User: I want to learn what makes a small binder suit its target. The target is a glyoxalase from a Deltaproteobacteria bacterium, with this sequence: MTSQIDHLVLGVEDLSSATQVLESDFGVPFDVGGAHPVMGTHNRLLRLQADIYLEVIAANPAASPHRTRWFSMDDPKTKLLLSKGVHPLCWVLQVEDIHEARKNCGYDPGEVITMSRGNLEWQITVPKDGGLAEGGILPVLIQWLGQRNPAHRLTMSPVQLVHLKITHPSPSSIENSLQTLGTPPEINITEGNPALCFQLNTPKGSVVLMSEI
The starting binder has 74 residues: DRAEYDYLLSKIRKYARKAKANAGDPRKYDEYMDKAEAYFLRFVERFRNRVVLDRETADIYVDVFGYSLAKRAR

Modelled complex:
Amino acid sequence: MTSQIDHLVLGVEDLSSATQVLESDFGVPFDVGGAHPVMGTHNRLLRLQADIYLEVIAANPAASPHRTRWFSMDDPKTKLLLSKGVHPLCWVLQVEDIHEARKNCGYDPGEVITMSRGNLEWQITVPKDGGLAEGGILPVLIQWLGQRNPAHRLTMSPVQLVHLKITHPSPSSIENSLQTLGTPPEINITEGNPALCFQLNTPKGSVVLMSEI
Amino acid sequence: DRAEYDYLLSKIRKYARKAKANAGDPRKYDEYMDKAEAYFLRFVERFRNRVVLDRETADIYVDVFGYSLAKRAR
């Protein structure tokens, strides 16, 4: 059973202004996304290579969430980081059977919930407190209902993921937690204080986004 | 702002390149990487997590970040 990166998640405080900055830095427009009424978030999307995509997500000030927001969006530490700029929050791993993957993986990714937006329907793991496993170093799990993630509907883009670099005090514990899921080839895990780093090639140059956890 | 941005990146590159030129000498390698890291830490504090770089500089930036994370964990 081989899992694939579904998408990377960048958190921002204000979606509109942050997207304008990212479009300037990347040299490409981002596709529209949508709103998540239950979570009170909204996003913009960018297609990367293959069927991988980039999500830029923010708390939606026009929405009243029905629960604690996913991706640690309500955590004061996360809010402080997002007030200072764009930050990698986590990565999301596409699985064929989310219940089986959740049951067998070496960590607790949270409960499986069903989400929809327009014609898109998916299942995703979210802890009760809206948090992230190992602060986002261990992936959120997603299963698309209808066979394909939305990347194939996004505008073709020259932006490519070069590396998803993970740093952790115990790389072997991270590798063990991922054992039944598999480690995608874009992932690099090294020893050090906890961090995520996305390195992307864009028409404007290489963009490096880092978050210490 | 732009002058400080360029200055700090040039210093990061300079010392990372010196470290690479001394990869066979762990003491010199660490000496130069410590210097690159000092400038890197000043850079990230002032300019946050938003950099658009040429490919060589981006690779250096990521390497210095990883060095710093590993060093601070010890």
How does this design sit on the target?

Model: Everything I describe, poses and outcomes alike, is a computed view of the interface and not a lab result. In the model, helix 2, helix 3 and the loop between them face the target. The loop binds by backbone H-bonds, V51 to the target's V208 and L53 to its S206. Beside them, N49's side chain H-bonds to the backbone of V86 and M210, R50 forms a salt bridge with D25, and V52 lies against D25, K204, G205 and V207. On helix 3, Y61, V62, F65 and L69 cover target strands that include K165, A195 and M210, while D59 H-bonds to Q199 and R72 pairs with E212. F40 on helix 2 also rests on M210. This is the first working design.

User: Take F40I/L69V first. What happens?

Model: F40 leans on the target's M210. L69 touches T167, N193, A195 and E212, and its backbone H-bonds to that of N193. The double change is predicted to impair binding severely. The model no longer finds a dependable placement for the binder, so there are no new contacts to read. Both changes trim hydrophobic bulk, which may leave too little cover, but the pair can't be separated. The starting design remains the working design.

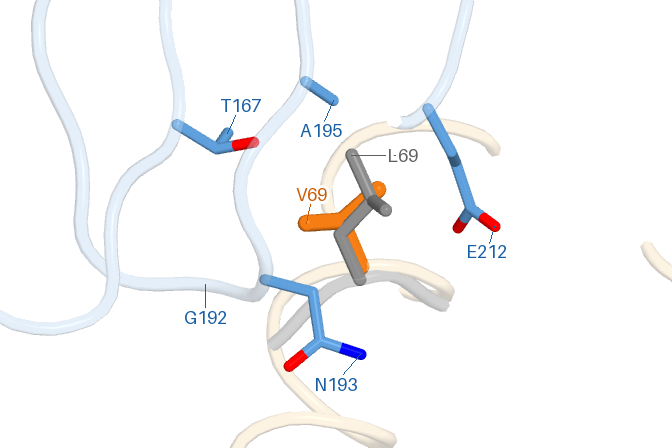
Close-up of L69V near target residues T167, G192, N193, A195 and E212, with the old side chain gray, the new one orange and the target blue. Throughout, dashed lines are the polar contacts of just the one model drawn; some don't hold up in repeat predictions, and the text doesn't count them.

User: And V52F/R55E/L69R?

Model: V52 sits in the loop against the target's D25, K204, G205 and V207. R55, at the start of helix 3, only grazes V162, Q199, N201 and S206, and L69 has the contacts just described. This variant is predicted to bind much worse, again without a trustworthy pose. One plausible factor is L69R, which puts a charge where a greasy side chain met A195, though any of the three could be at fault. The working design is unchanged.

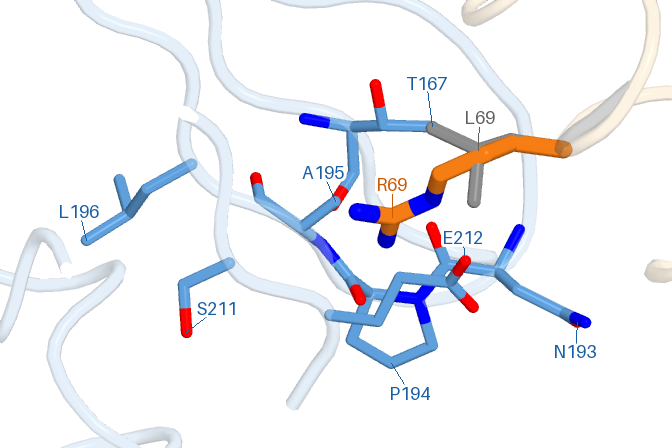
Close-up of L69R laid onto the earlier design's pose, with target residues T167, N193, P194, A195, L196, S211 and E212.

User: What about N49D/Y61R?

Model: N49's side chain H-bonds to the backbone of the target's V86 and M210 and also touches L209. Y61, on helix 3, lies over V208 and M210. With both replaced, the modelled interaction gets far weaker, and no reliable pose survives. Y61R swaps an aromatic ring for a charged chain beside two hydrophobic target residues, a likely mismatch, but N49D may contribute too. The starting design is still the one to beat.

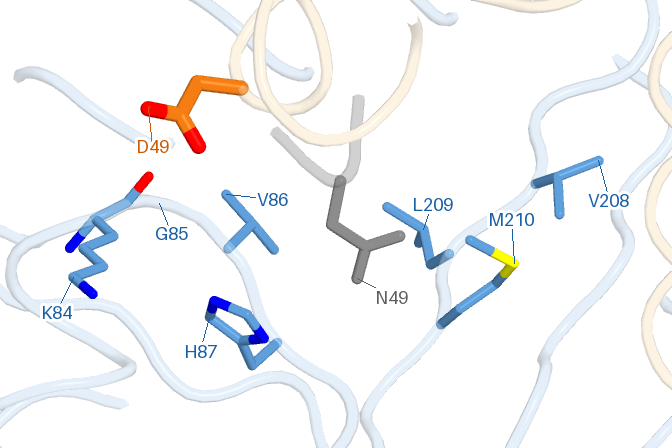
Close-up of N49D laid onto the earlier design's pose, with target residues K84, G85, V86, H87, V208, L209 and M210.

User: Now three tyrosines at once: F40Y/F65Y/L69Y.

Model: F40 meets the target's M210, F65 covers A195, M210 and E212, and L69 spans T167 to E212. Together the changes are predicted to diminish binding drastically, and the binder has no settled position. Each tyrosine brings a polar hydroxyl to a largely hydrophobic contact, which may be costly, though the variant can't say at which position. Nothing is carried forward.

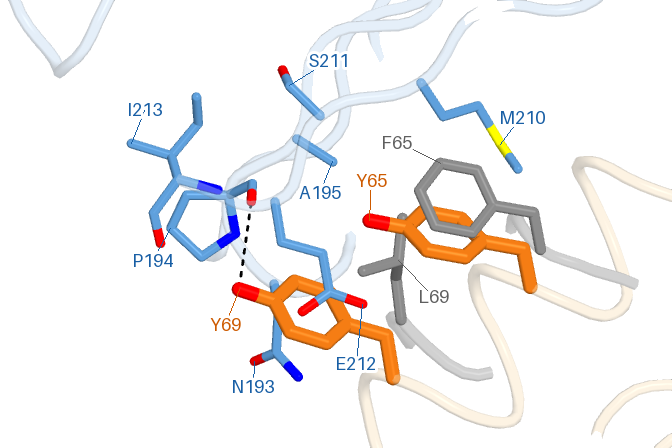
Close-up of L69Y and F65Y, with target residues N193, P194, A195, M210, S211, E212 and I213.

User: Next is N49Y/Y61F/L69I. Does that suit the site?

Model: The old residues are N49 with its two H-bonds to the target's backbone, Y61 over V208 and M210, and L69 at the far end of helix 3. The variant is predicted to bind worse, though this time the pose holds. Y49 merely brushes the target's V208, L209 and M210, and F61 only skims M210. I69 keeps L69's contacts and adds G192, while V52 loses G205. The missing N49 H-bonds are a reasonable suspect, not a proven one. The working design stays put.

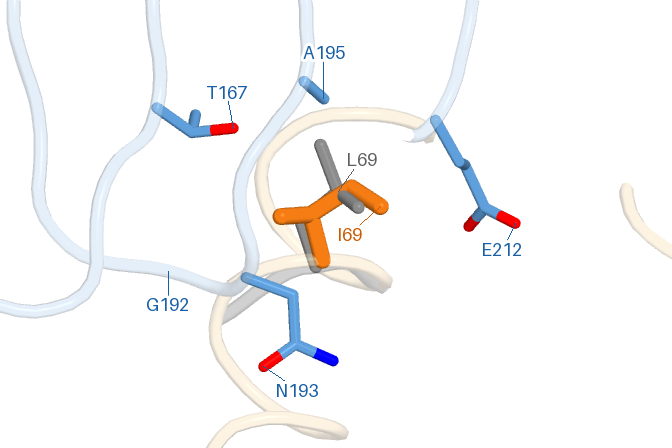
Close-up of L69I, with target residues T167, G192, N193, A195 and E212.

User: And in the loop, R48Q/R50M/V52W?

Model: R48 lies along the target's K84 despite their like charges. R50 touches V21 and D25 and forms a salt bridge with D25, and V52 fills the space by D25, K204, G205 and V207. This variant is predicted to impair binding strongly. Q48 now H-bonds to K84's backbone, but M50 only brushes V208, and W52 makes passing contact with K204 through V207. Methionine has no charge to pair with D25, which probably hurts; the tryptophan's share is unclear. The variant is dropped.

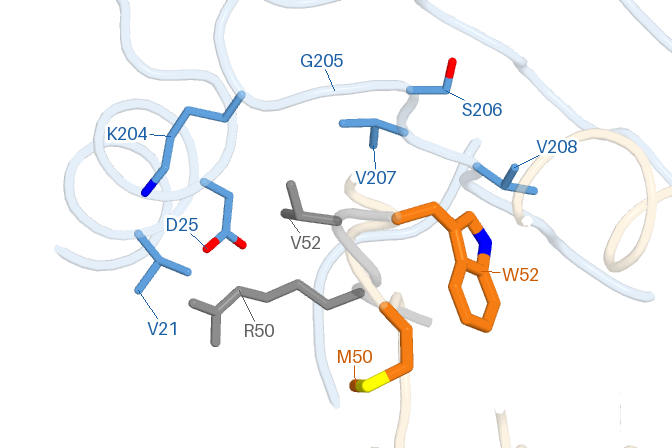
Close-up of V52W and R50M, with target residues V21, D25, K204, G205, S206, V207 and V208.

User: What if the end of helix 3 changes, with L69Q/R72D/A73R?

Model: L69 touches the target's T167, N193, A195 and E212, R72 forms a salt bridge with E212, and A73 sits on G192 and N193. The modelled interaction gets weaker. Q69 keeps the backbone H-bond to N193 and adds one to E212, and R73 gains a salt bridge with E191. D72, however, only grazes N193, and F65 loses E212. Putting a negative D72 where R72 paired with the negative E212 likely outweighs the gains. The starting design holds its place.

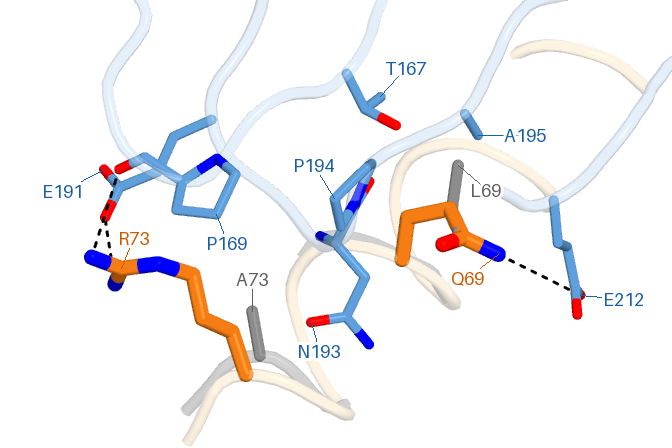
Close-up of L69Q and A73R, with target residues T167, P169, E191, N193, P194, A195 and E212.

User: Then F40L/D59M?

Model: F40 rests on the target's M210, and D59 H-bonds to Q199. Changing both is predicted to make binding much worse. L40 has no lasting contact with the target, M59 only brushes Q199, and F65 loses A195. Methionine's nonpolar side chain can't replace D59's H-bond, and leucine lacks F40's aromatic ring, so both losses may matter. The working design is as before.

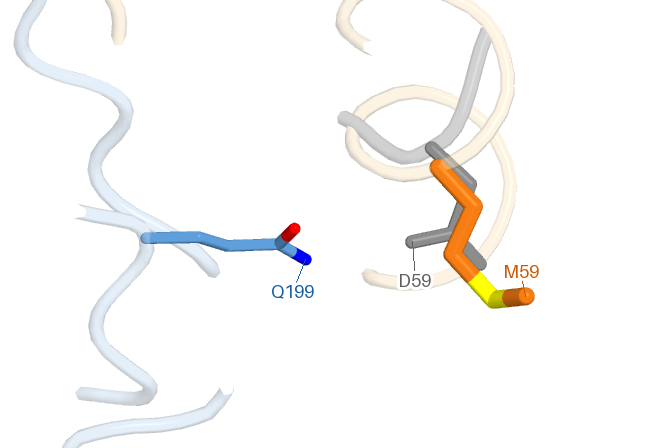
Close-up of D59M, with target residue Q199.

User: How does F65W/L69Q do?

Model: F65 covers the target's A195, M210 and E212, and L69 touches T167, N193, A195 and E212 while its backbone bonds to N193. This pair is predicted to improve binding. W65 now spreads over K165, T167, A195, L196, C197 and M210. Q69 keeps T167, A195 and the backbone H-bond. Elsewhere V44 reaches M210, and R48 takes over the salt bridge to E212 from R72. The larger aromatic ring probably covers more of the strands, but the credit belongs to the pair. F65W/L69Q becomes the working design.

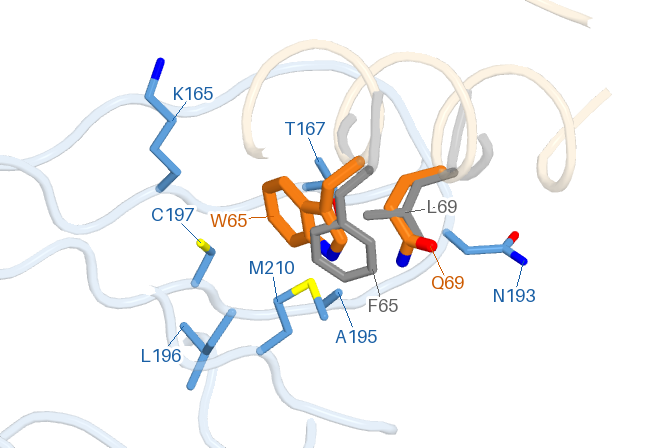
Close-up of F65W and L69Q, with target residues K165, T167, N193, A195, L196, C197 and M210.

User: On top of that, R55P/G66V/A73L?

Model: R55 only grazes the target, G66 touches nothing steadily, and A73 sits on the target's G192. The three together are predicted to boost binding further. L73 reaches P169, E191 and G192, V66 gains K165, and P55 barely meets S206. W65's side chain now H-bonds to E212's backbone, and V44 moves from M210 to I213. There are losses too: R48 gives up E212, and V52 gives up V207. The bigger hydrophobic side chains at 66 and 73 plausibly help, but nothing isolates them from R55P. All three changes join the working design.

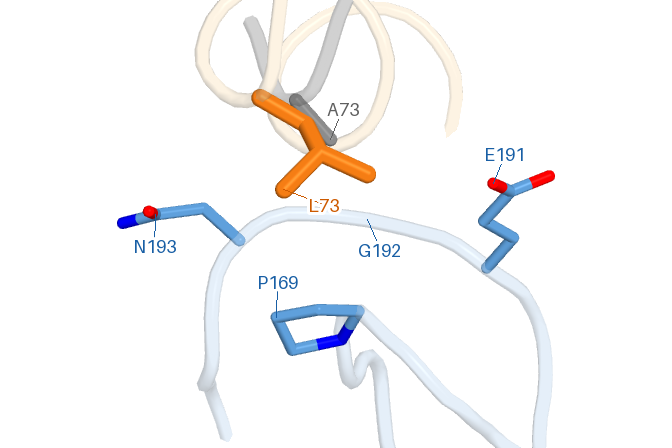
Close-up of A73L, with target residues P169, E191, G192 and N193.

User: Next, E4L/W65F/R72K.

Model: E4 is away from the target. W65 covers six target residues from K165 to M210 and H-bonds to E212's backbone, while R72 touches N193 and forms a salt bridge with E212. Predicted binding is about the same. L4 still touches nothing. F65 keeps A195, C197 and M210 and touches E212, but loses the H-bond, and K72 retains both of R72's contacts. Lysine keeps the positive charge, which probably explains why that swap is tolerated. With no gain, the working design keeps W65 and R72.

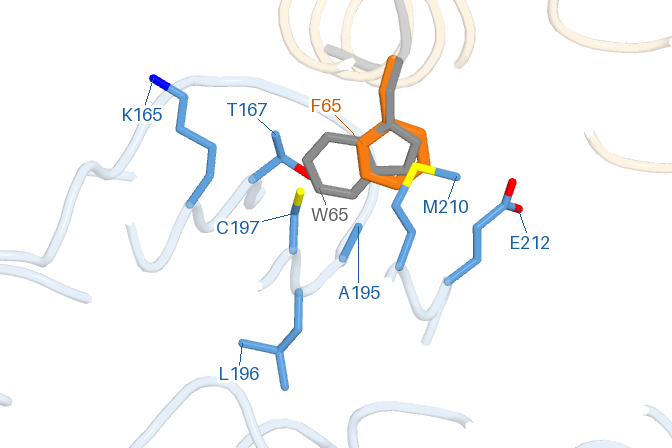
Close-up of W65F, with target residues K165, T167, A195, L196, C197, M210 and E212.

User: And V44I/N49W/L53S?

Model: V44 touches the target's I213, N49 H-bonds to the backbone of V86 and M210 and touches L209, and L53 offers its backbone to S206. The variant is predicted to bind worse. W49 spreads over V21, L22, G85, V86 and L209 but has lost N49's H-bonds. I44 shifts to M210, S53 keeps the backbone bond, and W65 loses its H-bond to E212. Added surface at 49 seems not to repay the lost polar contacts, though the other changes cloud the reading. The working design stands.

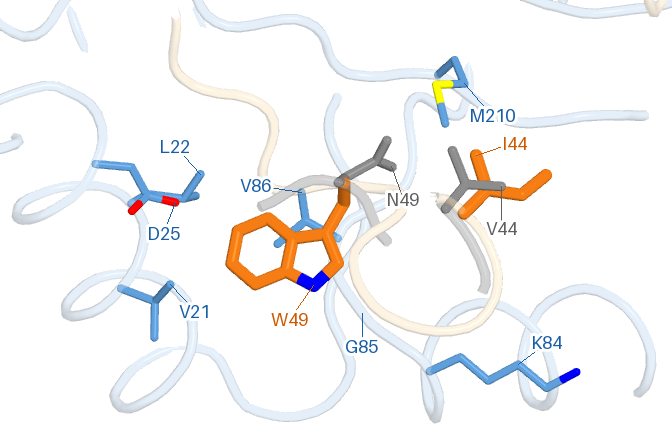
Close-up of N49W and V44I, with target residues V21, L22, D25, K84, G85, V86 and M210.

User: What about F40V/N49V/W65F?

Model: F40 sits on the target's M210, N49 makes its two H-bonds, and W65 covers the strands. Here the modelled interaction collapses, with no pose to trust. W65F leaves the prediction level in E4L/W65F/R72K, so F40V and N49V are likelier culprits: one gives up an aromatic ring, the other a polar side chain. Which matters more is open. The variant isn't kept.

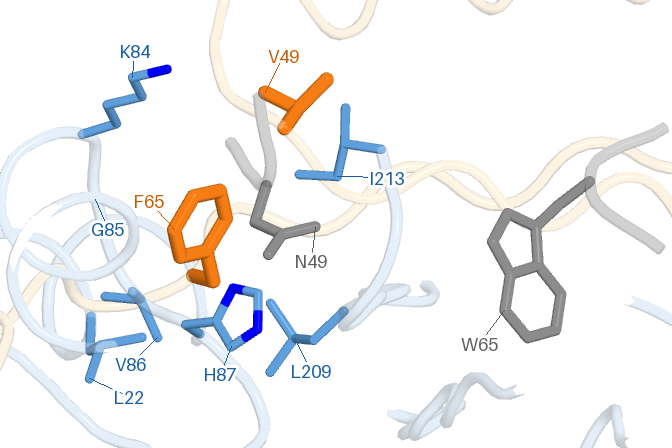
Close-up of W65F and N49V laid onto the earlier design's pose, with target residues L22, K84, G85, V86, H87, L209 and I213.

User: Try N49R/L53G/V62F.

Model: N49 has its H-bonds to the target's V86 and M210, L53 its backbone bond to S206, and V62 its contact with K165 and V208. The combination is predicted to impair binding badly. R49 only skims D25. G53 keeps the backbone bond, and F62 trades V208 for C197. V44, R50 and V52 each lose a contact as well. Losing N49's H-bonds is again a fair suspect, without proof. The working design is retained.

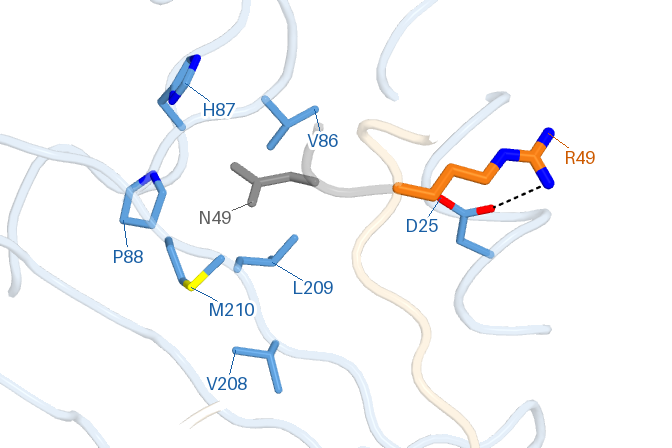
Close-up of N49R, with target residues D25, V86, H87, P88, V208, L209 and M210.

User: And F40L/R72K?

Model: F40 rests on the target's M210, and R72 holds N193 and E212. This variant is predicted to diminish binding. L40 makes no steady contact, whereas K72 keeps both of R72's. Q69 gains an H-bond to E212, but V44 loses I213 and W65 loses its H-bond. Since R72K sits in a variant that comes out level, F40L is the likelier cause, perhaps through the lost aromatic ring. The working design still has F40 and R72.

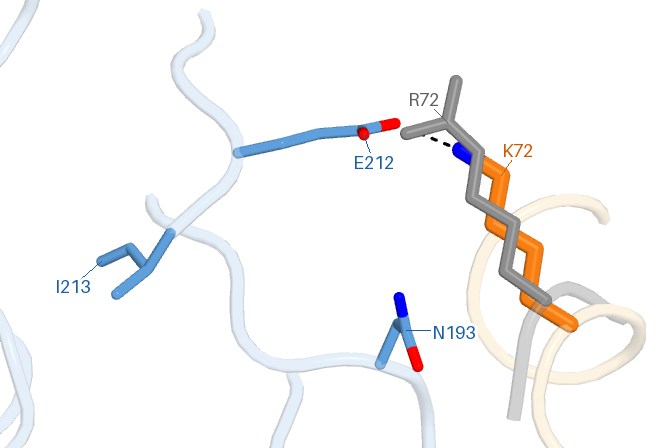
Close-up of R72K, with target residues N193, E212 and I213.

User: How about R2Q/W65F?

Model: R2 is clear of the target, and W65 has its broad contact plus the H-bond to E212's backbone. Predicted binding barely moves. Q2 touches nothing either. F65 keeps A195, C197 and M210, V66 picks up T167, and V44 and R72 lose I213 and N193. With position 2 out of contact, this is close to a test of W65F alone, and it suggests that either aromatic ring can serve. The working design isn't replaced.

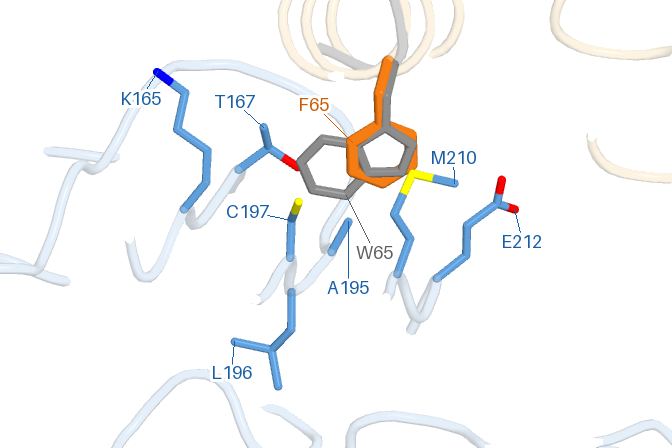
Close-up of W65F, with target residues K165, T167, A195, L196, C197, M210 and E212.

User: And F40H/V52M/Q69A?

Model: F40 meets the target's M210, V52 touches D25, K204 and G205, and Q69 lies on T167, G192 and A195 with its backbone bonded to N193. The triple change is predicted to weaken binding greatly. H40 finds no steady contact, M52 keeps only D25, and A69 keeps only T167 and the backbone bond. N49 gains an H-bond to H87 but loses L209. Alanine is smaller and histidine more polar than what they replace, so cover is probably lost at both places, in shares that can't be told apart. The variant is set aside.

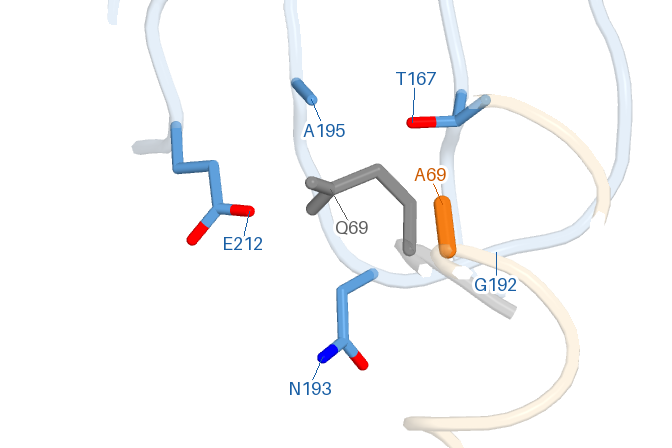
Close-up of Q69A, with target residues T167, G192, N193, A195 and E212.

User: Where does that leave the design?

Model: The best is the working design carrying R55P/F65W/G66V/L69Q/A73L, which is predicted to bind far better than the start. Its sequence is: DRAEYDYLLSKIRKYARKAKANAGDPRKYDEYMDKAEAYFLRFVERFRNRVVLDPETADIYVDVWVYSQAKRLR

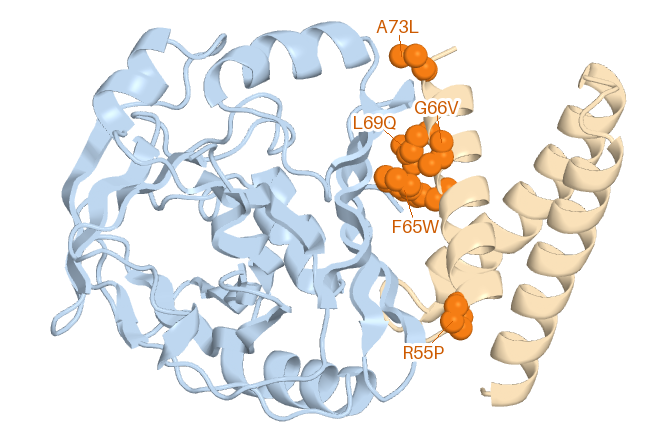
The whole final complex, target pale blue and binder pale orange, with the side chains that differ from the start shown as orange spheres.

User: So what does this target want from a binder?

Model: The predictions favor an aromatic, nonpolar side chain at 40 against the target's M210: I, L, V, Y and H all appear only in weaker variants, always with company. At 49 they favor asparagine, whose side chain H-bonds to the backbone of V86 and M210; D, Y, W, V and R all coincide with losses. In the loop, keep R50's positive charge for D25 and a compact V52, as F, W and M there never accompany a gain. The backbone bond at 53 survives serine and glycine, so that side chain matters less to the bond itself.

On helix 3, position 65 wants a broad aromatic ring, W or F, over the strands around A195 and M210; tyrosine appears only in a failing trio. Position 69 accepts glutamine, which fares well with W65 but not beside R72D/A73R, while V, R, Y, I and A occur only in weaker variants. Position 72 wants a positive charge, R or K, facing E212. Larger hydrophobic residues at 66 and 73 look favorable, though they arrive together with R55P. D59's H-bond to Q199 and Y61's ring also seem worth keeping, on thinner evidence.

What to avoid is a negative charge facing E212, the loss of N49's or R50's polar partners, and trimming F40. Most of these changes are tested in groups, so they are leanings of the model, and whether any of these designs really binds remains unknown.